User: The target is an IS200/IS605 family transposase from Weissella cibaria: MVWVTKYRKPVFTTPKLVQDMKDAINCLADNHDVEIQSMKVMPDHVHLLVSFKPKLAPADVVKILKGSSARLWFTAHPETKRKLWGGHLWSPSYYIGMLG
The starting design is an 89-residue minibinder: MSEEELFKEALKEMMKEAEKGYEEAKKKLEEKGEDIDSEEGMKELREKIRKRIKKLLKNIKELKEVIEKFMKEKEGRYLFHFIHVSLSH

Co-folded model of the target and the binder:
């Protein structure tokens, strides 16, 4: 058995759960001057195409969106914590890259 | 089609290409027994997405022009980013 597991239990498994995560992220983006240009919520990950002013550091945008969305999510869906190691919604890793 | 509609379509095409890049990176990592969340996984994700977006913008001159126009209209105030986050293991 490999010491590092490669399995993620899906959390966003129904249209309602997908929409609830979309609503949380849209709300956070609106409150922080981040425009969501496109969003895909998959059962075990999220992809965003966003735009924001150059004064915002990209890492800070990601911290806000990940941290606050996890808090909002667990407030609304506390039962999903048992699906996730350590009670954290998001993996520590992420990718953010400028597209143009 | 209006320029705003063209801009919206360009963003949709960019997301489609980014998702294709993600799937390509995921396949390559599965062949190696690596996870998308690893350092190698994030590197592969970056490479596949950037390559596909660059090709899209080079092959469709109109999309590049629309994006550049909207960036000028926002006075260079907005930067576009693709973000990937995964659920905890």
């Amino acid at each position: 058995m490999v010491w590092v597991t490669k399995y993620r239990k899906p959390v966003f498994t129904t249209p309602k759960l997908v929409q609830d995560m979309k609503d949380a992220i849209n709300c956070l983006a609106d409150n922080h001057d981040v425009e969501i240009q496109s969003m895909k919520v998959m059962p075990d990950h999220v992809h965003l195409l966003v735009s924001f002013k150059p004064k915002l550091a990209p890492a800070d945008v990601v911290k806000i969106l990940k941290g606050s969305s996890a808090r909002l999510w667990f407030t609304a869906h506390p039962e999903t914590k048992r699906k996730l190691w350590g009670g954290h919604l998001w993996s520590p890793s992420y990718y953010i890259g400028m597209l143009g | 089609m209006s320029e705003e509609e063209l801009f919206k379509e360009a963003l949709k095409e960019m997301m489609k290409e980014a998702e294709k890049g993600y799937e390509e990176a995921k396949k390559k990592l599965e062949e190696k027994g690596e996870d998308i969340d690893s350092e190698e996984g994030m590197k592969e994700l970056r490479e596949k997405i950037r390559k596909r977006i660059k090709k899209l913008l080079k092959n469709i001159k109109e999309l590049k022009e629309v994006i550049e126009k909207f960036m000028k209209e926002k006075e260079g105030r907005y930067l576009f980013h693709f973000i990937h986050v995964s659920l905890s293991h």
Where do they meet?

Model: The binder's strand, L79 to F85, lies between two target segments, V46 to F52 and Y95 to L99, hydrogen-bonding to both backbones. Its tail reaches target F12 and W90, its helices cover target H47, Y95 and L99, and an acidic loop meets target R8. All structures and outcomes here are computed, not measured.

User: What do the binder substitutions D35E and H89N do?

Model: Predicted affinity falls sharply, so the starting design remains the incumbent. Loop residue D35 forms a salt bridge with target R8, which the binder's terminal H89 also hydrogen-bonds. The variant has no reliable placement. A longer acid or a missing ring may upset the arrangement around that arginine.

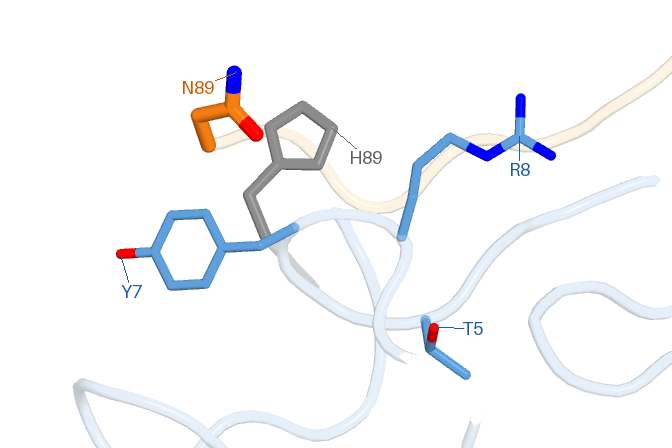
H89N near target Y7 and R8, with the old side chain gray, the new orange and the target blue. Only one of the repeated predictions is pictured each time, with dashes for its possible hydrogen bonds; the text follows the consensus of the predictions, so the two can differ.

User: What about H81I with L87S?

Model: The pair scores far below the incumbent. Strand residue H81 rests against target F52 and I96, while tail residue L87 nestles among target V11, F12 and W90. The new pose is uncertain, but small, polar serine plausibly suits that hydrophobic pocket poorly.

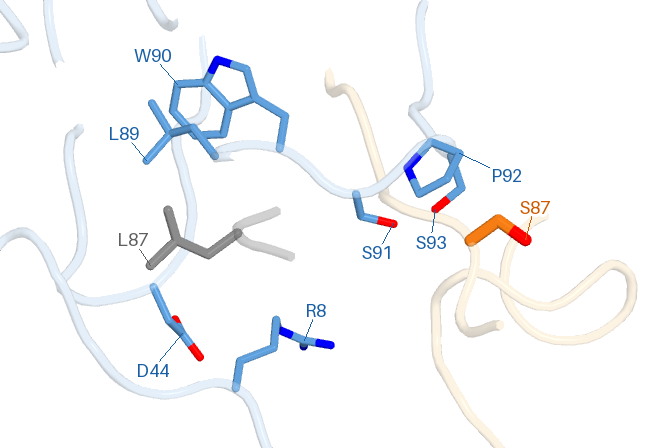
L87S overlaid on the earlier pose, near target D44 and W90.

User: And E19K alone?

Model: It is predicted to destabilize the complex greatly. E19, on the first helix, hydrogen-bonds to target H47, and with lysine the binder cannot be placed confidently. Reversing the charge may cost that bond and repel nearby target K40.

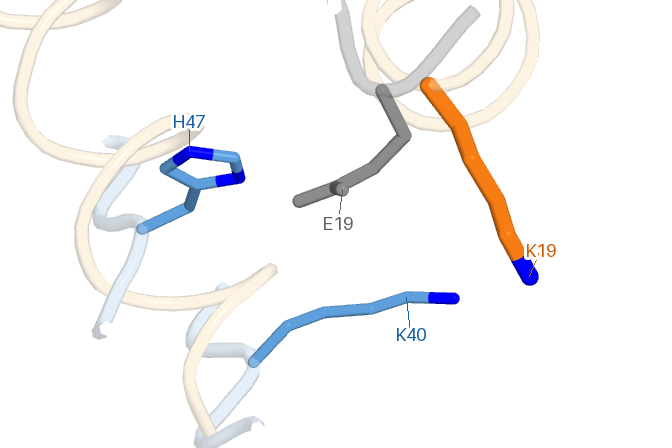
E19K overlaid on the earlier pose, beside target K40 and H47.

User: How do I53K and H89T fare?

Model: They bring a large predicted loss. I53, on the second helix, touches target L99, and H89 contacts target R8. No dependable pose emerges. Charge at a nonpolar contact could be responsible, as could losing the histidine.

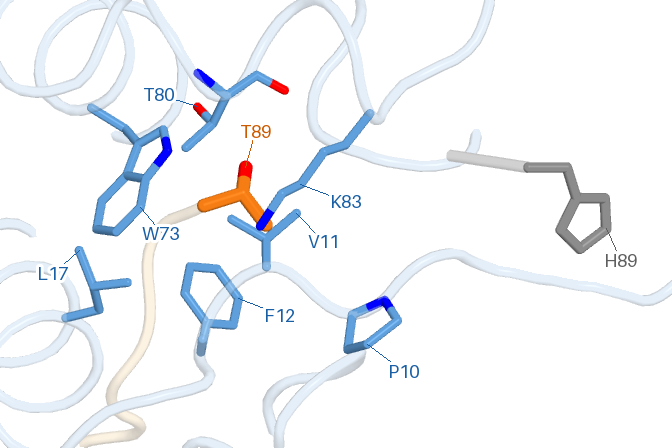
H89T overlaid on the earlier pose, near target V11 and F12.

User: What happens with R46M and S88M?

Model: They are predicted to be harmless but no better, so neither is kept. Position 46, on the second helix, touches target Y95 either way. In the tail, M88 spreads onto target W85, W90 and P92, but binder D37 and H89 lose hydrogen bonds, perhaps cancelling the extra packing.

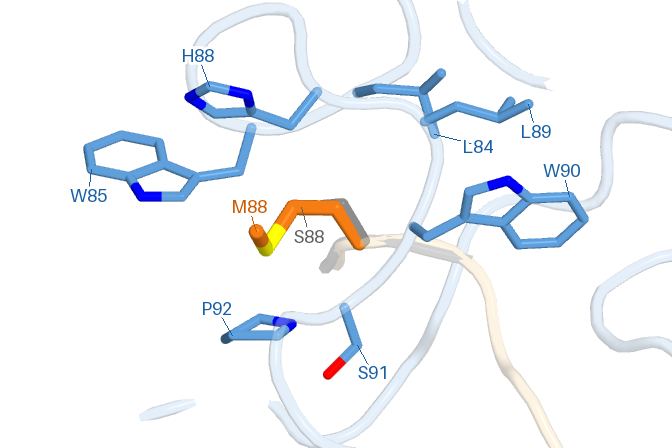
S88M among target W85, H88, W90 and P92.

User: What about D37Y with M42V?

Model: Predicted affinity falls. Loop residue D37 pairs with target R8, and M42, on the second helix, lies against target Y94 and Y95. The variant's placement is unclear, but removing the charge or shortening the hydrophobic side chain could explain the drop.

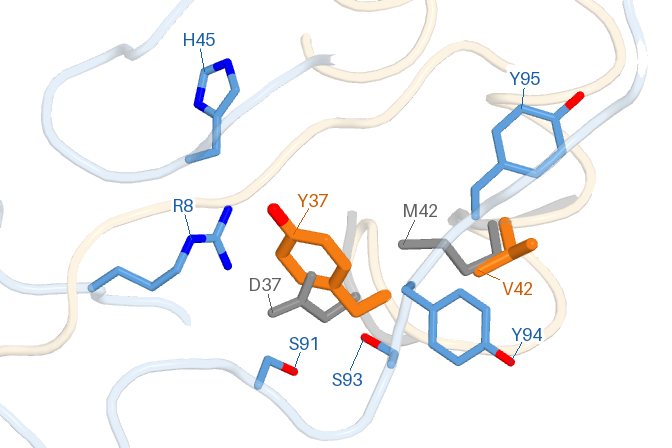
D37Y and M42V overlaid on the earlier pose, near target R8 and Y95.

User: And M14G with F80H?

Model: This step is predicted to be very harmful. M14, on the first helix, covers target L99, while strand residue F80 meets target Q37 and S51. The new contacts cannot be trusted. Glycine removes a side chain and may loosen the helix, though the more polar histidine could contribute.

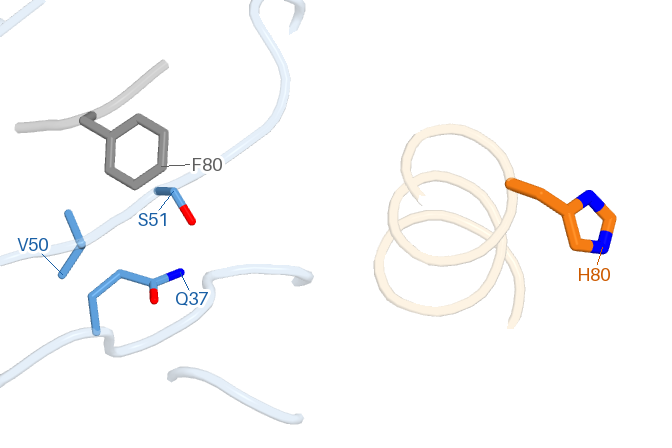
F80H overlaid on the earlier pose, beside target Q37 and S51.

User: What do L57K and L87E do?

Model: They score far below the incumbent. L57, on the second helix, only grazes target L99, whereas L87 occupies the pocket by target F12 and W90. The pose is unresolved, but burying glutamate there would probably be costly, and lysine may disturb the binder's own packing.

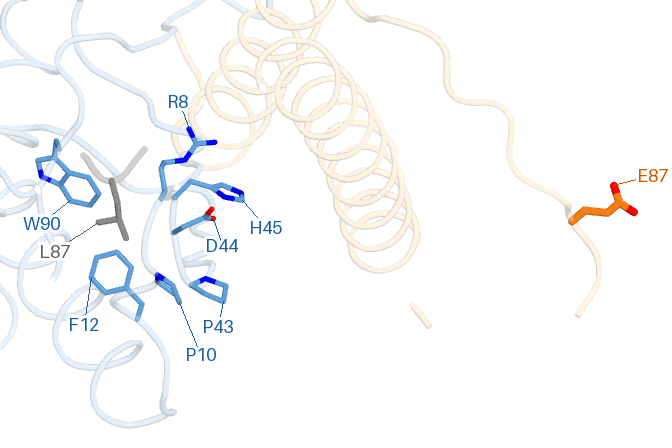
L87E overlaid on the earlier pose, near target F12, D44 and W90.

User: How about L45F and Y78E?

Model: Predicted affinity falls steeply. L45, on the second helix, contacts target Y95, and Y78, just before the strand, lies across target S51 to K53. With no convincing pose, crowding at 45 and an unwelcome charge at 78 are only possibilities.

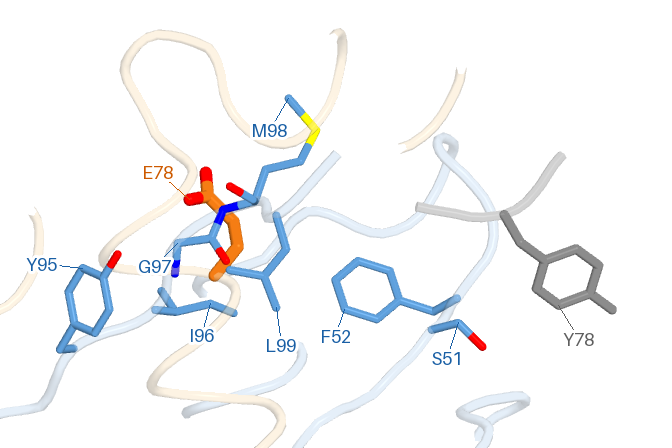
Y78E overlaid on the earlier pose, with target S51 and F52.

User: And G33F with I49L?

Model: The result is a large predicted loss, with no settled pose. Loop residue G33 has no lasting target contact, and I49, on the second helix, merely brushes target Y95 and L99. Contacts do not explain this, though the binder's own shape may suffer.

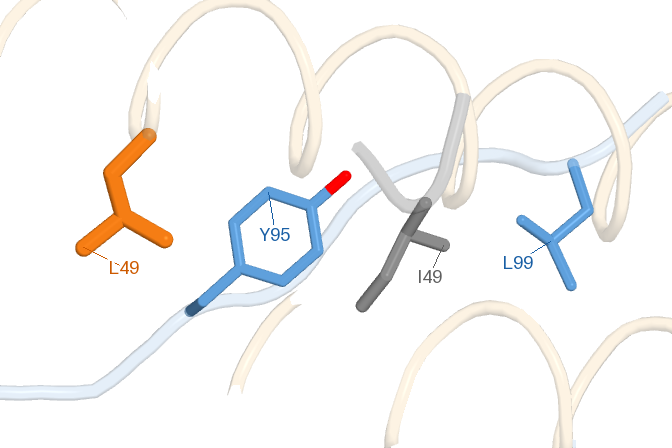
I49L overlaid on the earlier pose, near target Y95 and L99.

User: What about F80L and V85F?

Model: Predicted affinity rises, making this the new incumbent. Both strand positions keep their backbone hydrogen bonds. L80 gives up target S51 but still touches target Q37, which binder F7 now reaches too. Like valine, F85 contacts target V46, K66 and W90, and its ring may fill that space better. Either substitution could supply the gain.

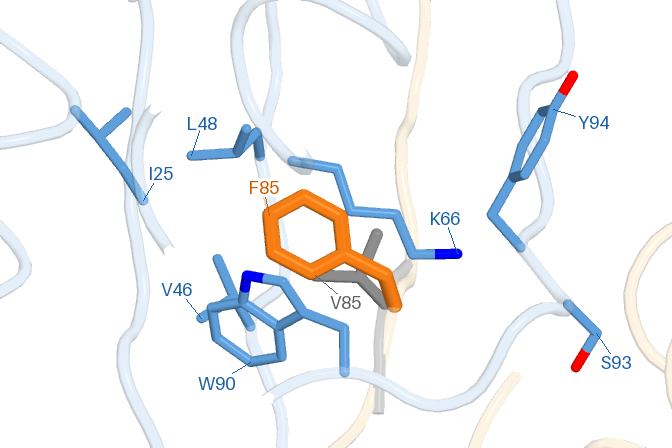
V85F among target V46, K66 and W90.

User: What do F85P and L87G do to that design?

Model: They are predicted to destabilize the complex severely, and are dropped. F85 pairs with the backbone of target V46, and L87 fills the pocket by target F12. The variant cannot be positioned reliably. Proline lacks the amide hydrogen used in strand pairing, and glycine would presumably leave the pocket empty.

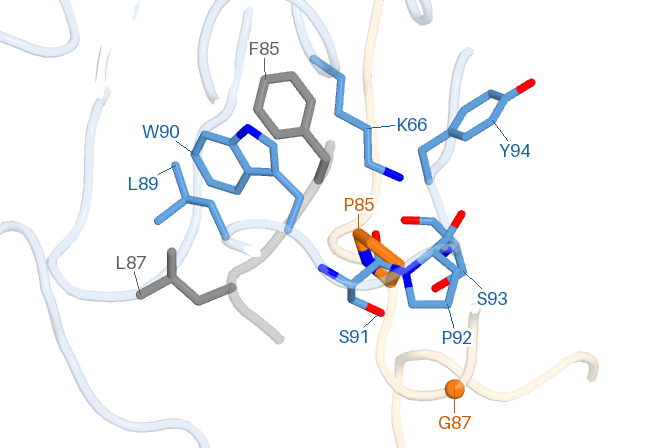
F85P and L87G overlaid on the earlier pose, near target K66 and W90.

User: And H81Y with L87P?

Model: This is a predicted gain, and both are carried forward. Y81 keeps the histidine's strand contacts and adds target P58. P87 loses backbone hydrogen bonds to target R8 and D44 but stays against target V11, F12 and W90, while binder S88 gains bonds to the backbone of target W90 and S91. The larger aromatic may help, or proline may stiffen the tail while keeping it nonpolar.

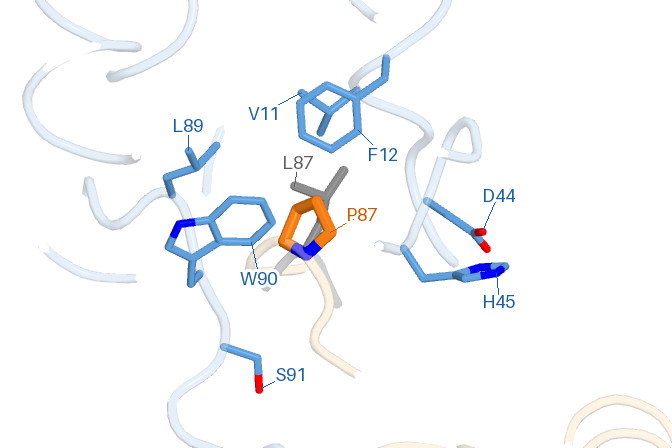
L87P beside target V11, F12, D44 and W90.

User: What does K74E do?

Model: Predicted affinity is essentially unchanged, and the incumbent stays. Loop residue K74 forms a salt bridge with target E35, while glutamate finds no steady partner. That bridge apparently contributes little, as is common for charge pairs exposed to water.

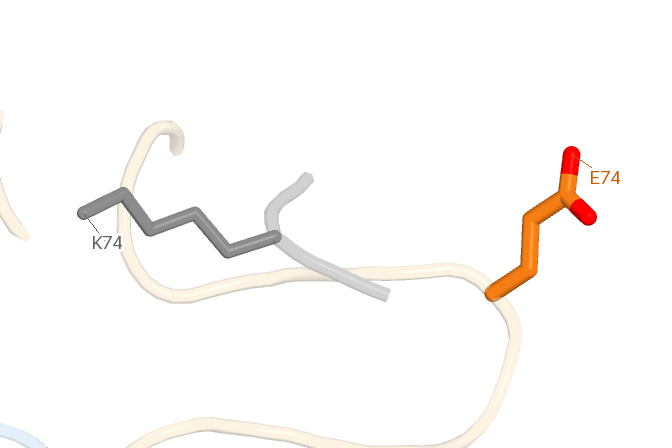
K74E with the old binder overlaid on the new pose and no target residue close enough to draw.

User: How do R50V and F85Q fare?

Model: They score far below the incumbent. Position 50, on the second helix, hardly reaches target Y95 either way. F85 sits against target V46, L48, K66 and W90, but Q85 abandons those contacts and bonds to target R8 and S91 instead. This suggests that a polar side chain lets the strand's end slip from its hydrophobic site, although R50V may contribute.

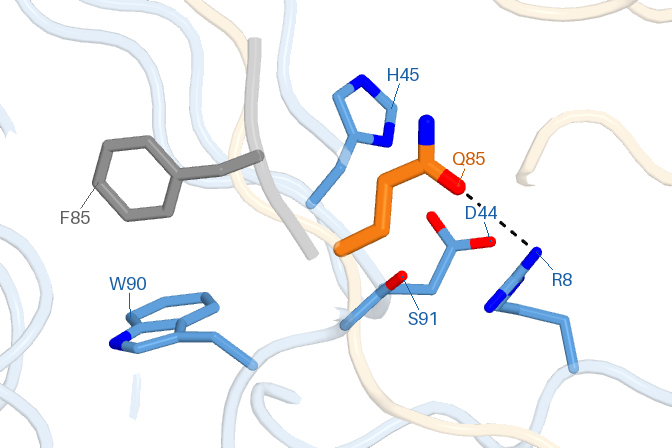
F85Q near target R8 and S91, with the old binder overlaid on the new pose.

User: What about I60F?

Model: It is predicted to be helpful and joins the incumbent. Neither residue at this loop position touches the target consistently, so contacts offer no explanation. Better packing within the binder is one possibility.

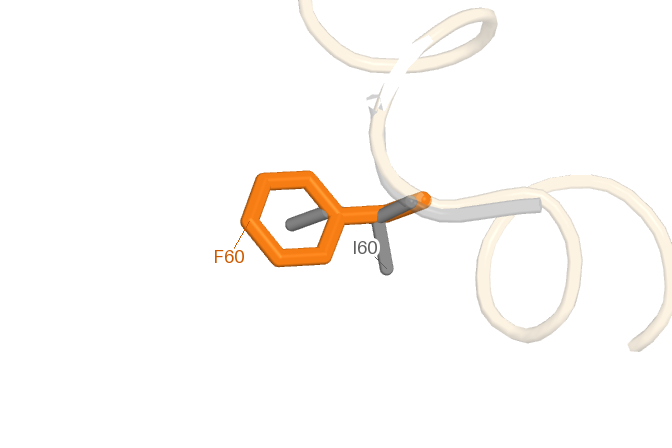
I60F, with no target residue close enough to draw.

User: And M15N with F82H?

Model: A large predicted loss follows. M15, on the first helix, and strand residue F82 both cover target H47 and L49, with F82 also reaching target Y95 and L99. The variant's pose is doubtful, but two more polar side chains probably weaken this shared cluster.

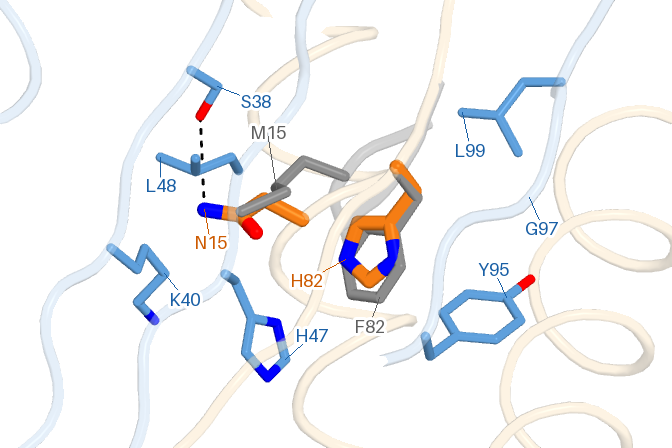
F82H and M15N near target K40, H47, Y95 and L99.

User: What happens with M71L and L80F?

Model: Predicted affinity falls, so neither is kept. On the third helix, L71 loses methionine's contact with target S51. F80 picks up target Q37 and S51, while binder F7 loses its hold on target Q37. The ring may displace its neighbours, but its effect cannot be separated from that of M71L.

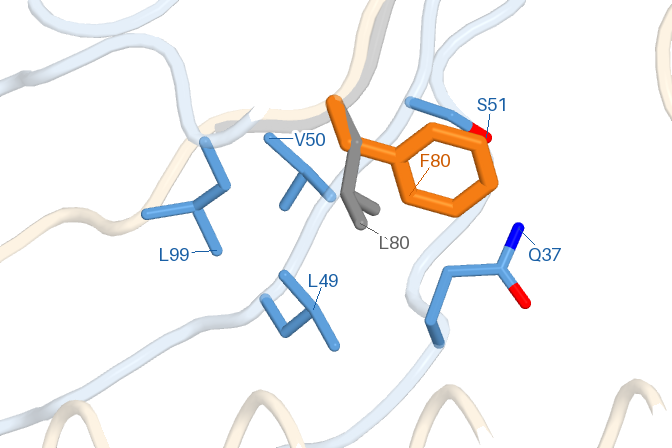
L80F beside target Q37, L49 and S51.

User: What about L57F with Y78Q?

Model: Together they are predicted to stabilize the complex, and both are kept. On the second helix, F57 rests on target G100, which leucine only skims. Q78 gives up target K53 but stays against target S51 and F52, adding a hydrogen bond to that serine. Longer reach at 57 or a neutral amide at 78 may outweigh lost contacts, including binder I53 with target L99.

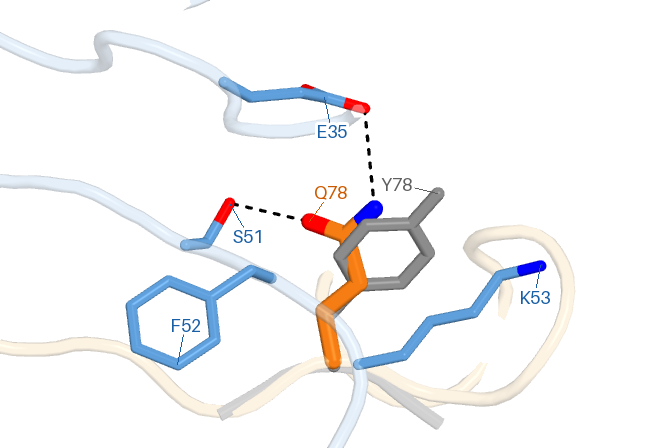
Y78Q near target S51, F52 and K53.

User: Which design is best overall?

Model: The incumbent, with L57F, I60F, Y78Q, F80L, H81Y, V85F and L87P, scores far above the start and has a confidently predicted interface: MSEEELFKEALKEMMKEAEKGYEEAKKKLEEKGEDIDSEEGMKELREKIRKRIKKLFKNFKELKEVIEKFMKEKEGRQLLYFIHFSPSH

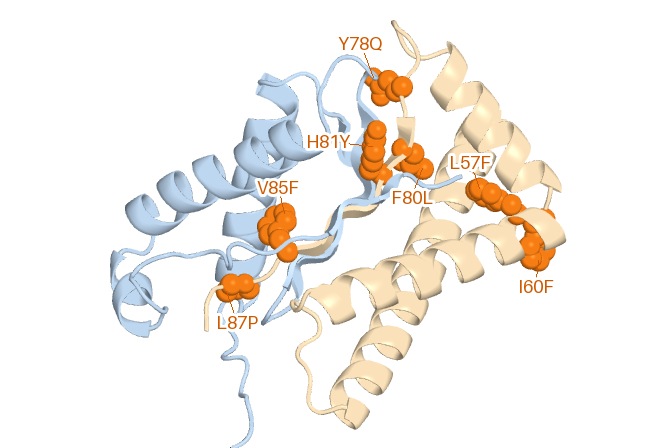
The final complex, with the target pale blue, the binder pale orange and side chains that differ from the start as orange spheres.

User: What does this target want from a binder?

Model: The predictions favor a strand at binder positions 79 to 85, backbone-paired on both edges, with aromatics at 81, 82 and 85 and aliphatic residues at 79, 80 and 83. The pocket by target F12 and W90 takes a nonpolar residue at 87, either leucine or proline. Binder M14, M15, M42 and L45 add hydrophobic cover, and phenylalanine is favored at 60 despite lacking steady target contact.

Among polar contacts, the favored designs keep E19 against target H47 and D35 and D37 against target R8. Glutamine at 78 suits target S51, while the salt bridge from K74 looks dispensable.

Most substitutions come in pairs, so individual blame is tentative, but the predictions argue against lysine at 19, proline or glutamine at 85, serine, glutamate or glycine at 87, and making the hydrophobic cover more polar.